The target is a DUF4397 domain-containing protein from an uncultured Caudovirales phage.

Target sequence: MNIIKPSANVISLTTQNTVYNSVLVYVAATTAAQVNVFSNASTQYASFVVPANQYIFVQKNPTDLISANVAVLATPAAYRG

Starting nanobody, numbered sequentially along the chain like the target: QVQLVESGGGLVQAGGSLRLSCAASGNIDSSHLMGWYRQTPGSQRELVATILIEPDGSAGNTNYVDSVKGRFTISGDNAKNTVYLQMSSLKPEDTAVYYCNLFTIDLERLLPYNYWGQGTQVTVSS

Predicted structure:
Amino acid sequence: MNIIKPSANVISLTTQNTVYNSVLVYVAATTAAQVNVFSNASTQYASFVVPANQYIFVQKNPTDLISANVAVLATPAAYRG
Amino acid sequence: QVQLVESGGGLVQAGGSLRLSCAASGNIDSSHLMGWYRQTPGSQRELVATILIEPDGSAGNTNYVDSVKGRFTISGDNAKNTVYLQMSSLKPEDTAVYYCNLFTIDLERLLPYNYWGQGTQVTVSS
Repeated sequence: MNIIKPSANVISLTTQNTVYNSVLVYVAATTAAQVNVFSNASTQYASFVVPANQYIFVQKNPTDLISANVAVLATPAAYRG
Repeated sequence: QVQLVESGGGLVQAGGSLRLSCAASGNIDSSHLMGWYRQTPGSQRELVATILIEPDGSAGNTNYVDSVKGRFTISGDNAKNTVYLQMSSLKPEDTAVYYCNLFTIDLERLLPYNYWGQGTQVTVSS
């Protein structure tokens, strides 16, 4: 049973990006990456590390921004029933 | 299933230029991140530059570490399945082994895949 399904629209990011205004984002890292989440360009509210060769899902408001200290791959994801 | 072959390293004087190449083999029919990392003895691998390659082979966005901005340019050649790092205004602190990297996601399995080249030495003398 697959309850999370990422889309094929993968982007690379370091600077702030809404990732297609998605509420759920798959983030994968080549090397350990510090990932930051912002409610707007000036207000960071979350920060966490994605270990090398690992991934995490980030839940956010549609217009919230994600950044990383190294390039990461990100793609929208959605729950499927 | 993916192999990476780097070329273009060597010895160059400060202020000089080099062009590194990385040819990828194998079938890569999804978005993937290609790039260059560098390492000196006793240190961790440092990101230098990355470029997103779209499923159609076209180049997407690029990223650079601050220390190389304005001096290095990463580009892709989708006809040759190859990425290039044009290095200009080289400094002795750019001396390192440069590794090509290809990173992608198997979206059906939610698994990242990470491929590395063998490395090419760049030496910048003063």

All structures and binding changes here are a computer model's predictions, not experimental observations.

Problem: A mutant of the starting nanobody, its parent, swaps Glu54 to Leu in CDR2, and Leu111 to Asn and Asn114 to Ser in CDR3. Predict the consequence for target engagement.

Solution: Stronger engagement is predicted, and this mutant becomes the parent. Asn114 lay against target Thr30 and hydrogen-bonded to its backbone, whereas the shorter serine bonds to target Asn53. Position 54 makes no lasting contact either way, and 111 only grazes the target. Binder Leu110 also gains contact with target Tyr55, and binder Pro112 with target Ala28. CDR3 may be settling more snugly, though no single swap can take the credit.

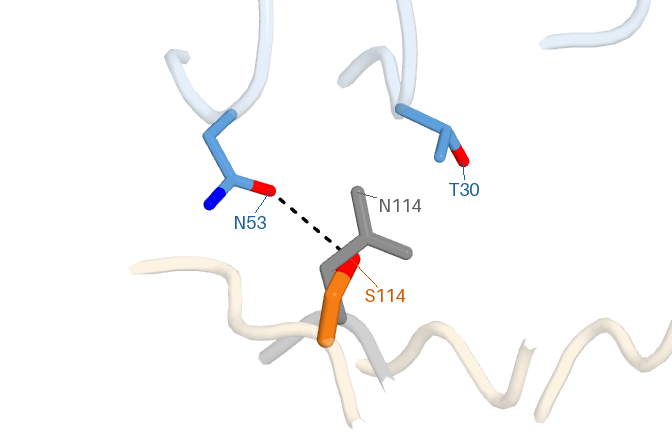
Asn114 to Ser near target Thr30 and Asn53, with the old side chain gray, the new one orange and target residues blue. Only one of the repeated predictions is pictured each time, with dashes for its possible hydrogen bonds; some don't hold up in repeat predictions, and the text doesn't count them.

Problem: Rank a mutant with Phe103 to Tyr and Ile105 to Leu, both in CDR3, against the parent. Which binds more strongly?

Solution: The parent, by a wide predicted margin, so it stays. Phe103 covers target Ala28, Ala29, Thr30 and Leu73, while Ile105 meets target Val10, Tyr26, Ala28 and Leu73. The mutant cannot be placed reliably. This largely nonpolar patch may be sensitive to an added hydroxyl or a shifted branch point.

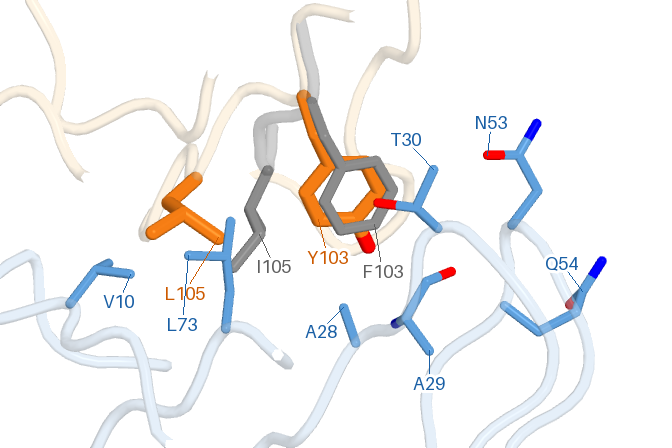
Phe103 to Tyr and Ile105 to Leu, overlaid on the parent's pose near target Val10, Ala28, Thr30 and Leu73.

Problem: Assume Phe103 to Asn, Asn111 to Leu and Ser114 to Tyr are introduced into CDR3. Is binding predicted to drop?

Solution: Yes, it is predicted to drop steeply, with no dependable binding position. Asparagine puts a polar amide where phenylalanine covered target Ala28 and Leu73, and tyrosine may be too large to reproduce serine's hydrogen bond to target Asn53. Leu111 merely restores the starting residue, making it a less likely cause.

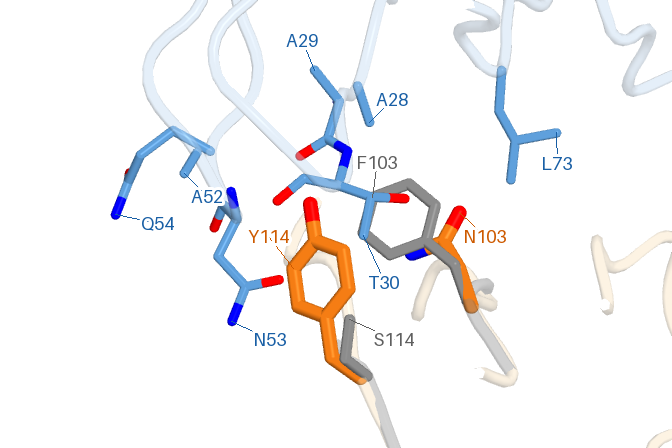
Phe103 to Asn and Ser114 to Tyr, overlaid on the parent's pose near target Ala28, Thr30, Asn53 and Leu73.

Problem: What happens to affinity with Ser31 to Asp in CDR1, Leu52 to Val in CDR2 and Pro112 to Asn in CDR3?

Solution: Predicted affinity falls sharply, and the complex becomes uncertain. In the parent, Ser31 touches target Val10, Leu52 reaches target Ile11 and Ser12, and Pro112 nestles against target Ala28 and Asn53 through Tyr55. A charge beside valine, a shorter reach at 52 or the loss of proline's rigid ring could each contribute.

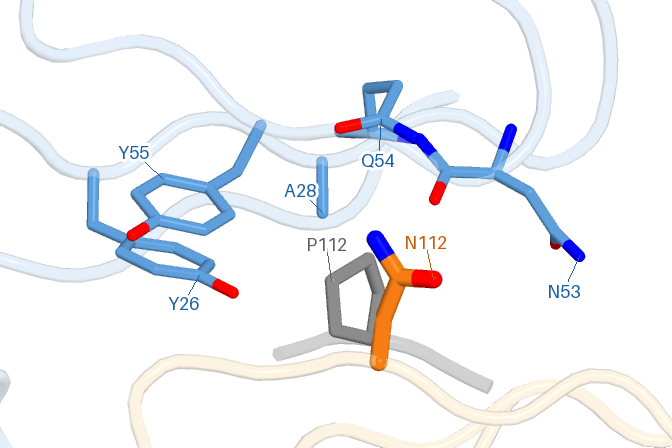
Pro112 to Asn, overlaid on the parent's pose near target Ala28, Asn53, Gln54 and Tyr55.

Problem: Does a mutant with Leu33 to Tyr in CDR1 and Asn101 to Gly in CDR3 bind less well than the parent?

Solution: Yes, far less well in the model, which finds no convincing arrangement. Leu33 makes a hydrophobic contact with target Leu73, where a tyrosine ring may not fit. Asn101 only brushes target Thr30, but glycine could loosen the base of the loop.

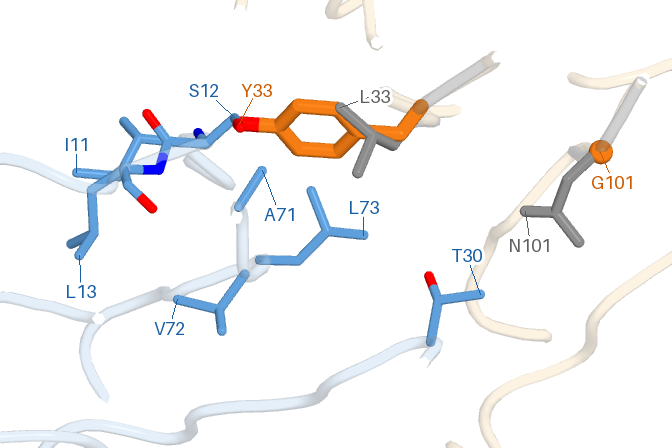
Leu33 to Tyr and Asn101 to Gly, overlaid on the parent's pose near target Ser12, Thr30 and Leu73.

Problem: Tell me whether Leu52 to Pro in CDR2, with Phe103 to Trp in CDR3, affects binding.

Solution: It seems to: predicted binding weakens greatly, and the mutant's placement is unreliable. Proline may distort the stretch that holds Leu52 against target Ile11 and Ser12. Tryptophan may overfill the space phenylalanine occupies by target Ala28, Ala29 and Leu73.

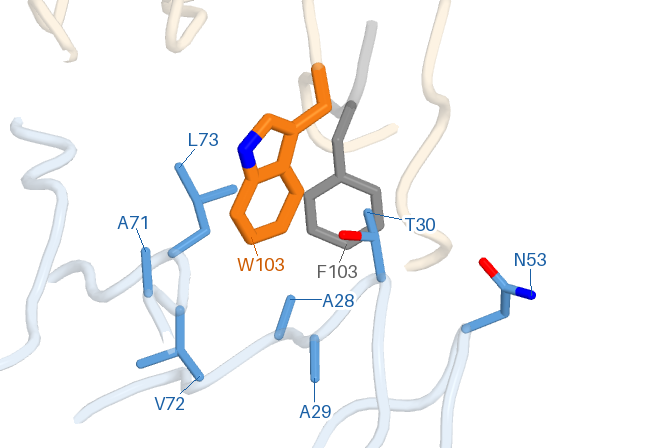
Phe103 to Trp near target Ala28, Ala29, Thr30 and Leu73.

Problem: Predict how Ser31 to Pro in CDR1, Thr50 to Val in CDR2 and Leu110 to Tyr in CDR3 change target engagement.

Solution: Much weaker engagement is predicted, without a trustworthy complex. Leu110 lies among target Pro6, Tyr26, Tyr55 and Phe57, and its backbone hydrogen-bonds to that Tyr26, so a larger ring could disturb both kinds of contact. Proline also constrains the backbone by target Val10, and valine removes a hydroxyl by target Ala71. The effects cannot be separated.

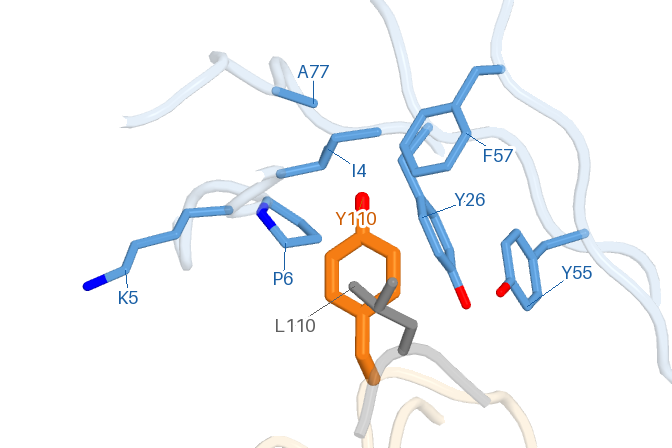
Leu110 to Tyr, overlaid on the parent's pose near target Pro6, Tyr26, Tyr55 and Phe57.

Problem: Which binds more strongly, the parent or a CDR3 mutant with Thr104 to Ser and Ile105 to Asn?

Solution: The parent is predicted to be far stronger, and the mutant has no well-defined position. Thr104 only skims target Leu73. The likelier loss is Ile105, since a polar amide is a poor substitute for hydrocarbon against target Val10, Tyr26 and Leu73.

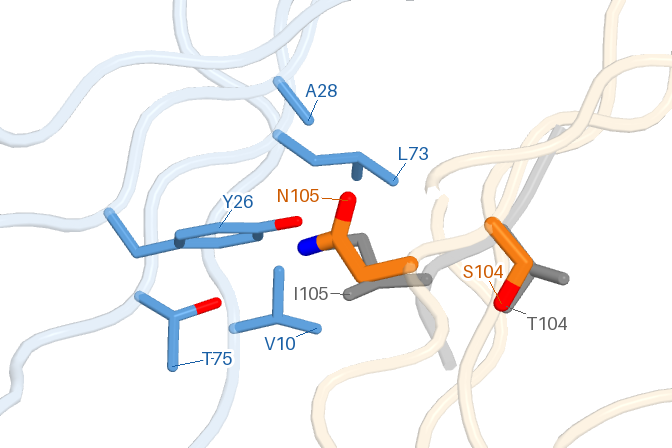
Ile105 to Asn and Thr104 to Ser near target Val10, Tyr26, Ala28 and Leu73.

Problem: Assume CDR3 receives Asn101 to His and Phe103 to Val. Is binding predicted to drop?

Solution: Yes, a large drop is predicted, and the docking is uncertain. Valine is hydrophobic but short and branched near the backbone, so it may miss the surface around target Ala28 and Ala29 that phenylalanine covers. Histidine also adds bulk where Asn101 grazes target Thr30.

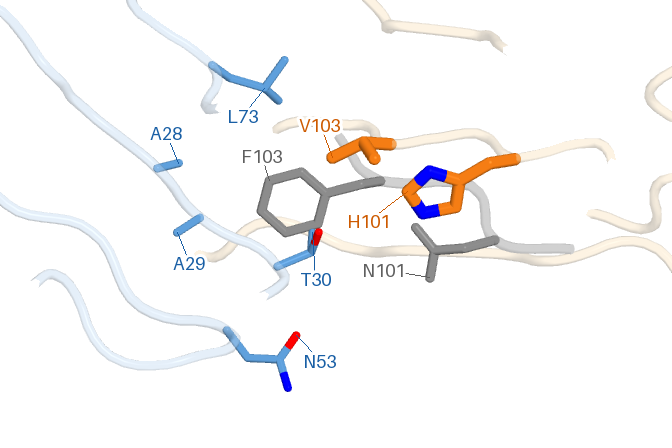
Phe103 to Val and Asn101 to His near target Ala28, Ala29, Thr30 and Leu73.

Problem: What happens to affinity when Ile105 to Val and Leu107 to Gln enter CDR3?

Solution: Computed affinity falls a long way, and no reliable complex emerges. Valine trims a carbon from the side chain spanning target Val10, Tyr26, Ala28 and Leu73. Glutamine brings a polar tip to where Leu107 rests on target Pro6 and Ala8. Both plausibly reduce nonpolar contact.

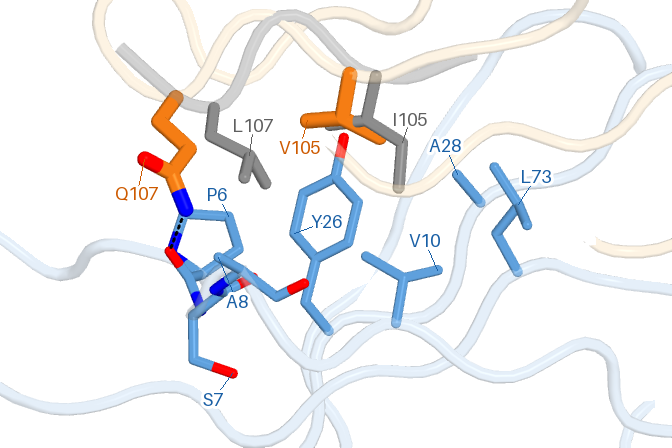
Ile105 to Val and Leu107 to Gln near target Pro6, Ala8, Tyr26 and Leu73.

Problem: Does a mutant with Ser30 to Gly in CDR1, plus Ile105 to Val and Asn111 to Leu in CDR3, bind less well than the parent?

Solution: Yes, it is predicted to bind less well. Val105 keeps target Tyr26 but loses Val10, Ala28 and Leu73, suggesting that isoleucine's extra reach matters. Binder position 30 stays out of contact, and 111 stays marginal. Binder Leu107 also loses target Ala8, binder Pro112 loses target Ala28, and binder Ser114 loses its bond to target Asn53. The previous mutant shares Val105 and fares worse, hinting that its Gln107 carries a cost too.

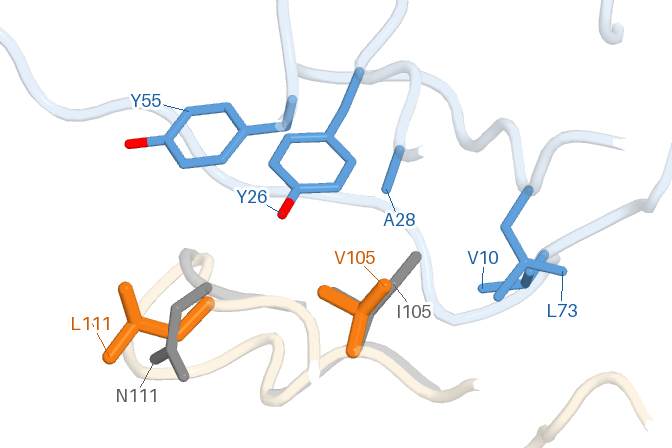
Ile105 to Val and Asn111 to Leu near target Val10, Tyr26, Tyr55 and Leu73.

Problem: Tell me whether Leu52 to Ile in CDR2, with Phe103 to Leu in CDR3, affects binding.

Solution: It seems to: predicted binding improves, and this mutant becomes the parent. Ile52 keeps target Ile11 and Ser12 and adds Val10. Leu103 keeps target Ala28 and Ala29 but gives up Thr30 and Leu73. Target Ser12 gains contact with binder Leu33, a hydrogen bond from binder Thr50 and a bond to its backbone from framework Asn63. Binder Asn63 and Leu107 lose target Ala71 and Ala8, respectively. Closer seating on the Ser12 strand may outweigh the losses, though neither swap is tested alone.

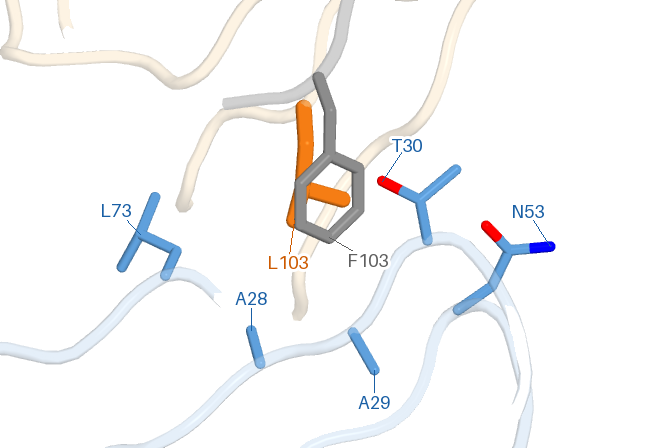
Phe103 to Leu near target Ala28, Ala29, Thr30 and Leu73.

Problem: Predict the consequence of Leu103 to Met and Leu107 to Ile, both in CDR3, for target engagement.

Solution: Engagement is predicted to be much weaker, with the binder's position in doubt. Leu103 sits against target Ala28 and Ala29, and Leu107 now only brushes target Pro6. Both replacements are hydrophobic, so shape or methionine's flexibility may matter, but the contacts do not explain so large a loss.

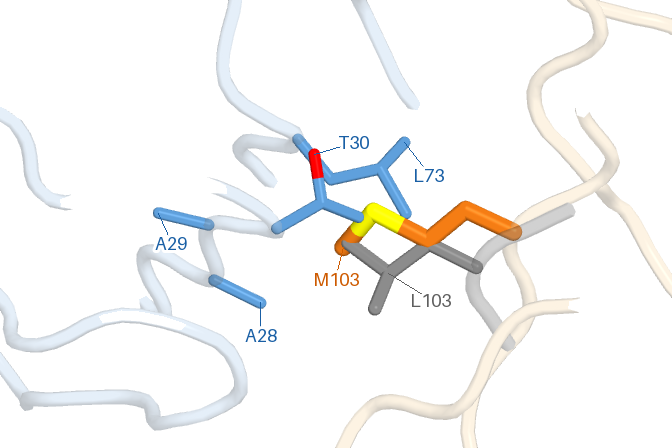
Leu103 to Met near target Ala28, Ala29, Thr30 and Leu73.

Problem: Rank the parent against a mutant with Thr50 to Leu in CDR2, and Ile105 to Tyr and Arg109 to Val in CDR3.

Solution: The parent is predicted to bind far more strongly, and the mutant cannot be docked with confidence. Leucine cannot make Thr50's hydrogen bond to target Ser12, and tyrosine may crowd the spot Ile105 fills by target Tyr26 and Leu73. Arg109 has only a glancing contact with target Tyr55.

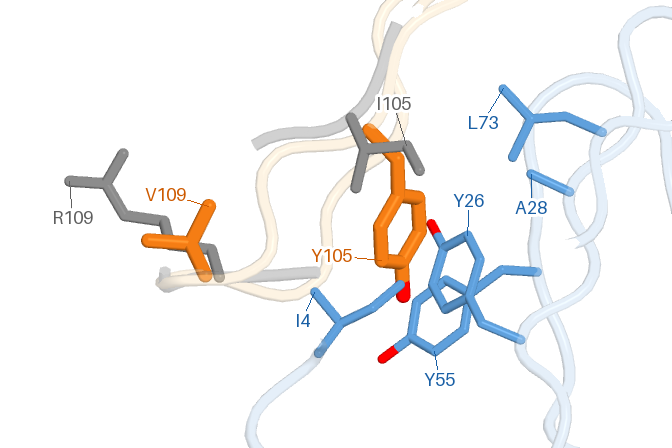
Ile105 to Tyr and Arg109 to Val, overlaid on the parent's pose near target Tyr26, Tyr55 and Leu73.

Problem: Assume Asp29 to Ser in CDR1 and Glu108 to Asp in CDR3 are introduced. Is binding predicted to drop?

Solution: No, it is predicted to rise, and this mutant becomes the parent. Neither position holds a lasting contact before or after, although binder Leu103 now reaches target Leu73. The contacts do not show why, but altered loop shape or the loss of a negative charge might act indirectly.

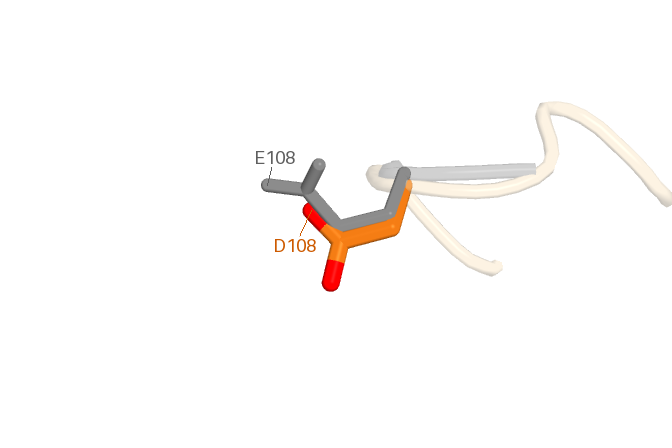
Glu108 to Asp, with no target residue close enough to be drawn.

Problem: What happens to affinity with Leu33 to Ser in CDR1 and Asn101 to Ser in CDR3?

Solution: Modelled affinity falls steeply. Leu33 bridges target Ser12 and Leu73, whereas serine only grazes Leu73. Asn101, which in this parent touches and hydrogen-bonds to target Thr30, gives way to a serine with no lasting contact. Both serines seem too short. Binder Leu107 also loses target Pro6, and a new bond from binder Asn63 to target Thr14 does not appear to compensate.

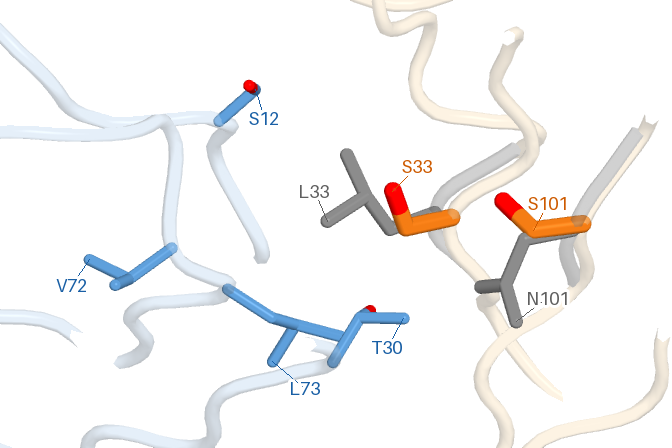
Leu33 to Ser and Asn101 to Ser near target Ser12, Thr30 and Leu73.

Problem: Does a mutant with Leu33 to Ala in CDR1 and Leu103 to Ile in CDR3 bind less well than the parent?

Solution: Yes, much less well by prediction. Ala33 keeps target Leu73 but loses Ser12. Ile103 also keeps target Leu73 but trades Ala28 and Ala29 for Thr30, perhaps because it branches nearer the backbone. Binder Thr50 and Asn101 no longer fit closely against target Ala71 and Thr30, respectively, although binder Asn63 gains a bond to target Thr14.

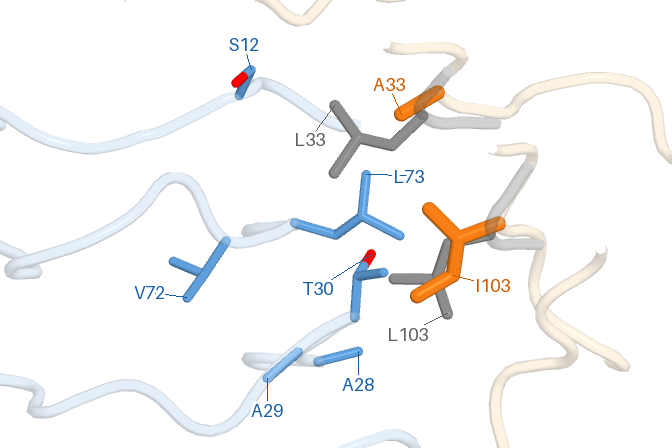
Leu103 to Ile and Leu33 to Ala near target Ser12, Ala28, Ala29, Thr30 and Leu73.

Problem: Tell me whether Thr50 to Gly in CDR2, with Ser114 to Arg in CDR3, affects binding.

Solution: It seems to: predicted binding weakens severely, leaving no credible complex. Glycine removes the side chain that bonds to target Ser12 and touches target Ala71. Long, charged arginine may not fit where serine bonds to target Asn53.

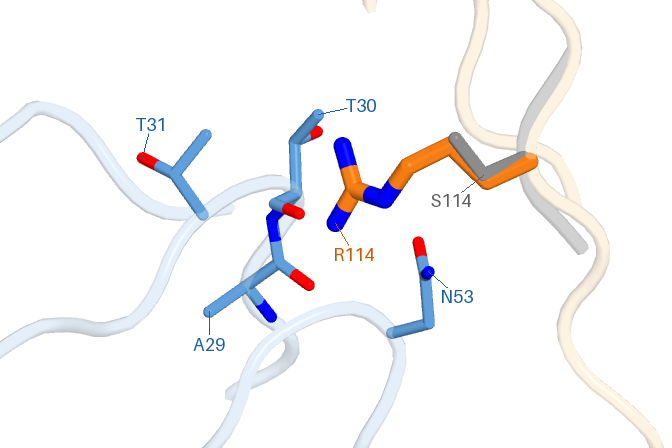
Ser114 to Arg, overlaid on the parent's pose near target Thr30 and Asn53.

The best design overall is the last parent, which carries Asp29 to Ser, Leu52 to Ile, Glu54 to Leu, Phe103 to Leu, Glu108 to Asp, Leu111 to Asn and Asn114 to Ser. It is predicted to bind far better than the starting nanobody, with a confidently modelled interface.

Final sequence: QVQLVESGGGLVQAGGSLRLSCAASGNISSSHLMGWYRQTPGSQRELVATIIILPDGSAGNTNYVDSVKGRFTISGDNAKNTVYLQMSSLKPEDTAVYYCNLLTIDLDRLNPYSYWGQGTQVTVSS

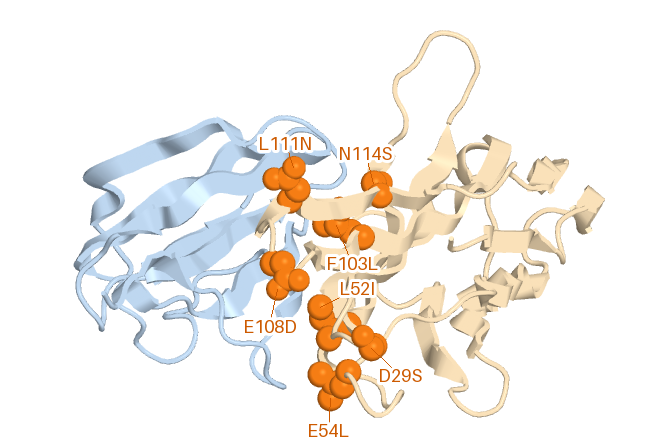
The whole final complex, with the target pale blue, the binder pale orange and side chains that differ from the start as orange spheres.

For this target, the predictions favor medium-sized hydrophobic side chains of particular shapes. Binder Leu103 covers target Ala28, Ala29 and Leu73, binder Ile105 meets target Tyr26 and Leu73, and binder Leu33 bridges target Ser12 and Leu73. Binder Ile52 follows target Val10 through Ser12. Binder Leu107, Leu110 and Pro112 extend the contact across target Ile4, Pro6, Tyr55 and Phe57, with a backbone bond from Leu110 to target Tyr26.

Around these, the predictions favor compact hydrogen-bonding residues: binder Thr50, Asn61 and Asn63 for target Ser12, binder Asn101 for target Thr30, and binder Ser114 for target Asn53. The binder's framework adds Tyr37 and Trp116 against target Thr30, and Leu47 against target Val70 and Ala71.

The predictions disfavor tyrosine, tryptophan or polar replacements at the hydrophobic positions, shorter side chains at binder 33, 52 and 105, bulk at 114 and loss of the hydroxyl at 50. Even similar hydrophobic residues at 103 and 105 mostly appear in poorer mutants. Because every mutant combines swaps, these preferences are inferences rather than isolated effects.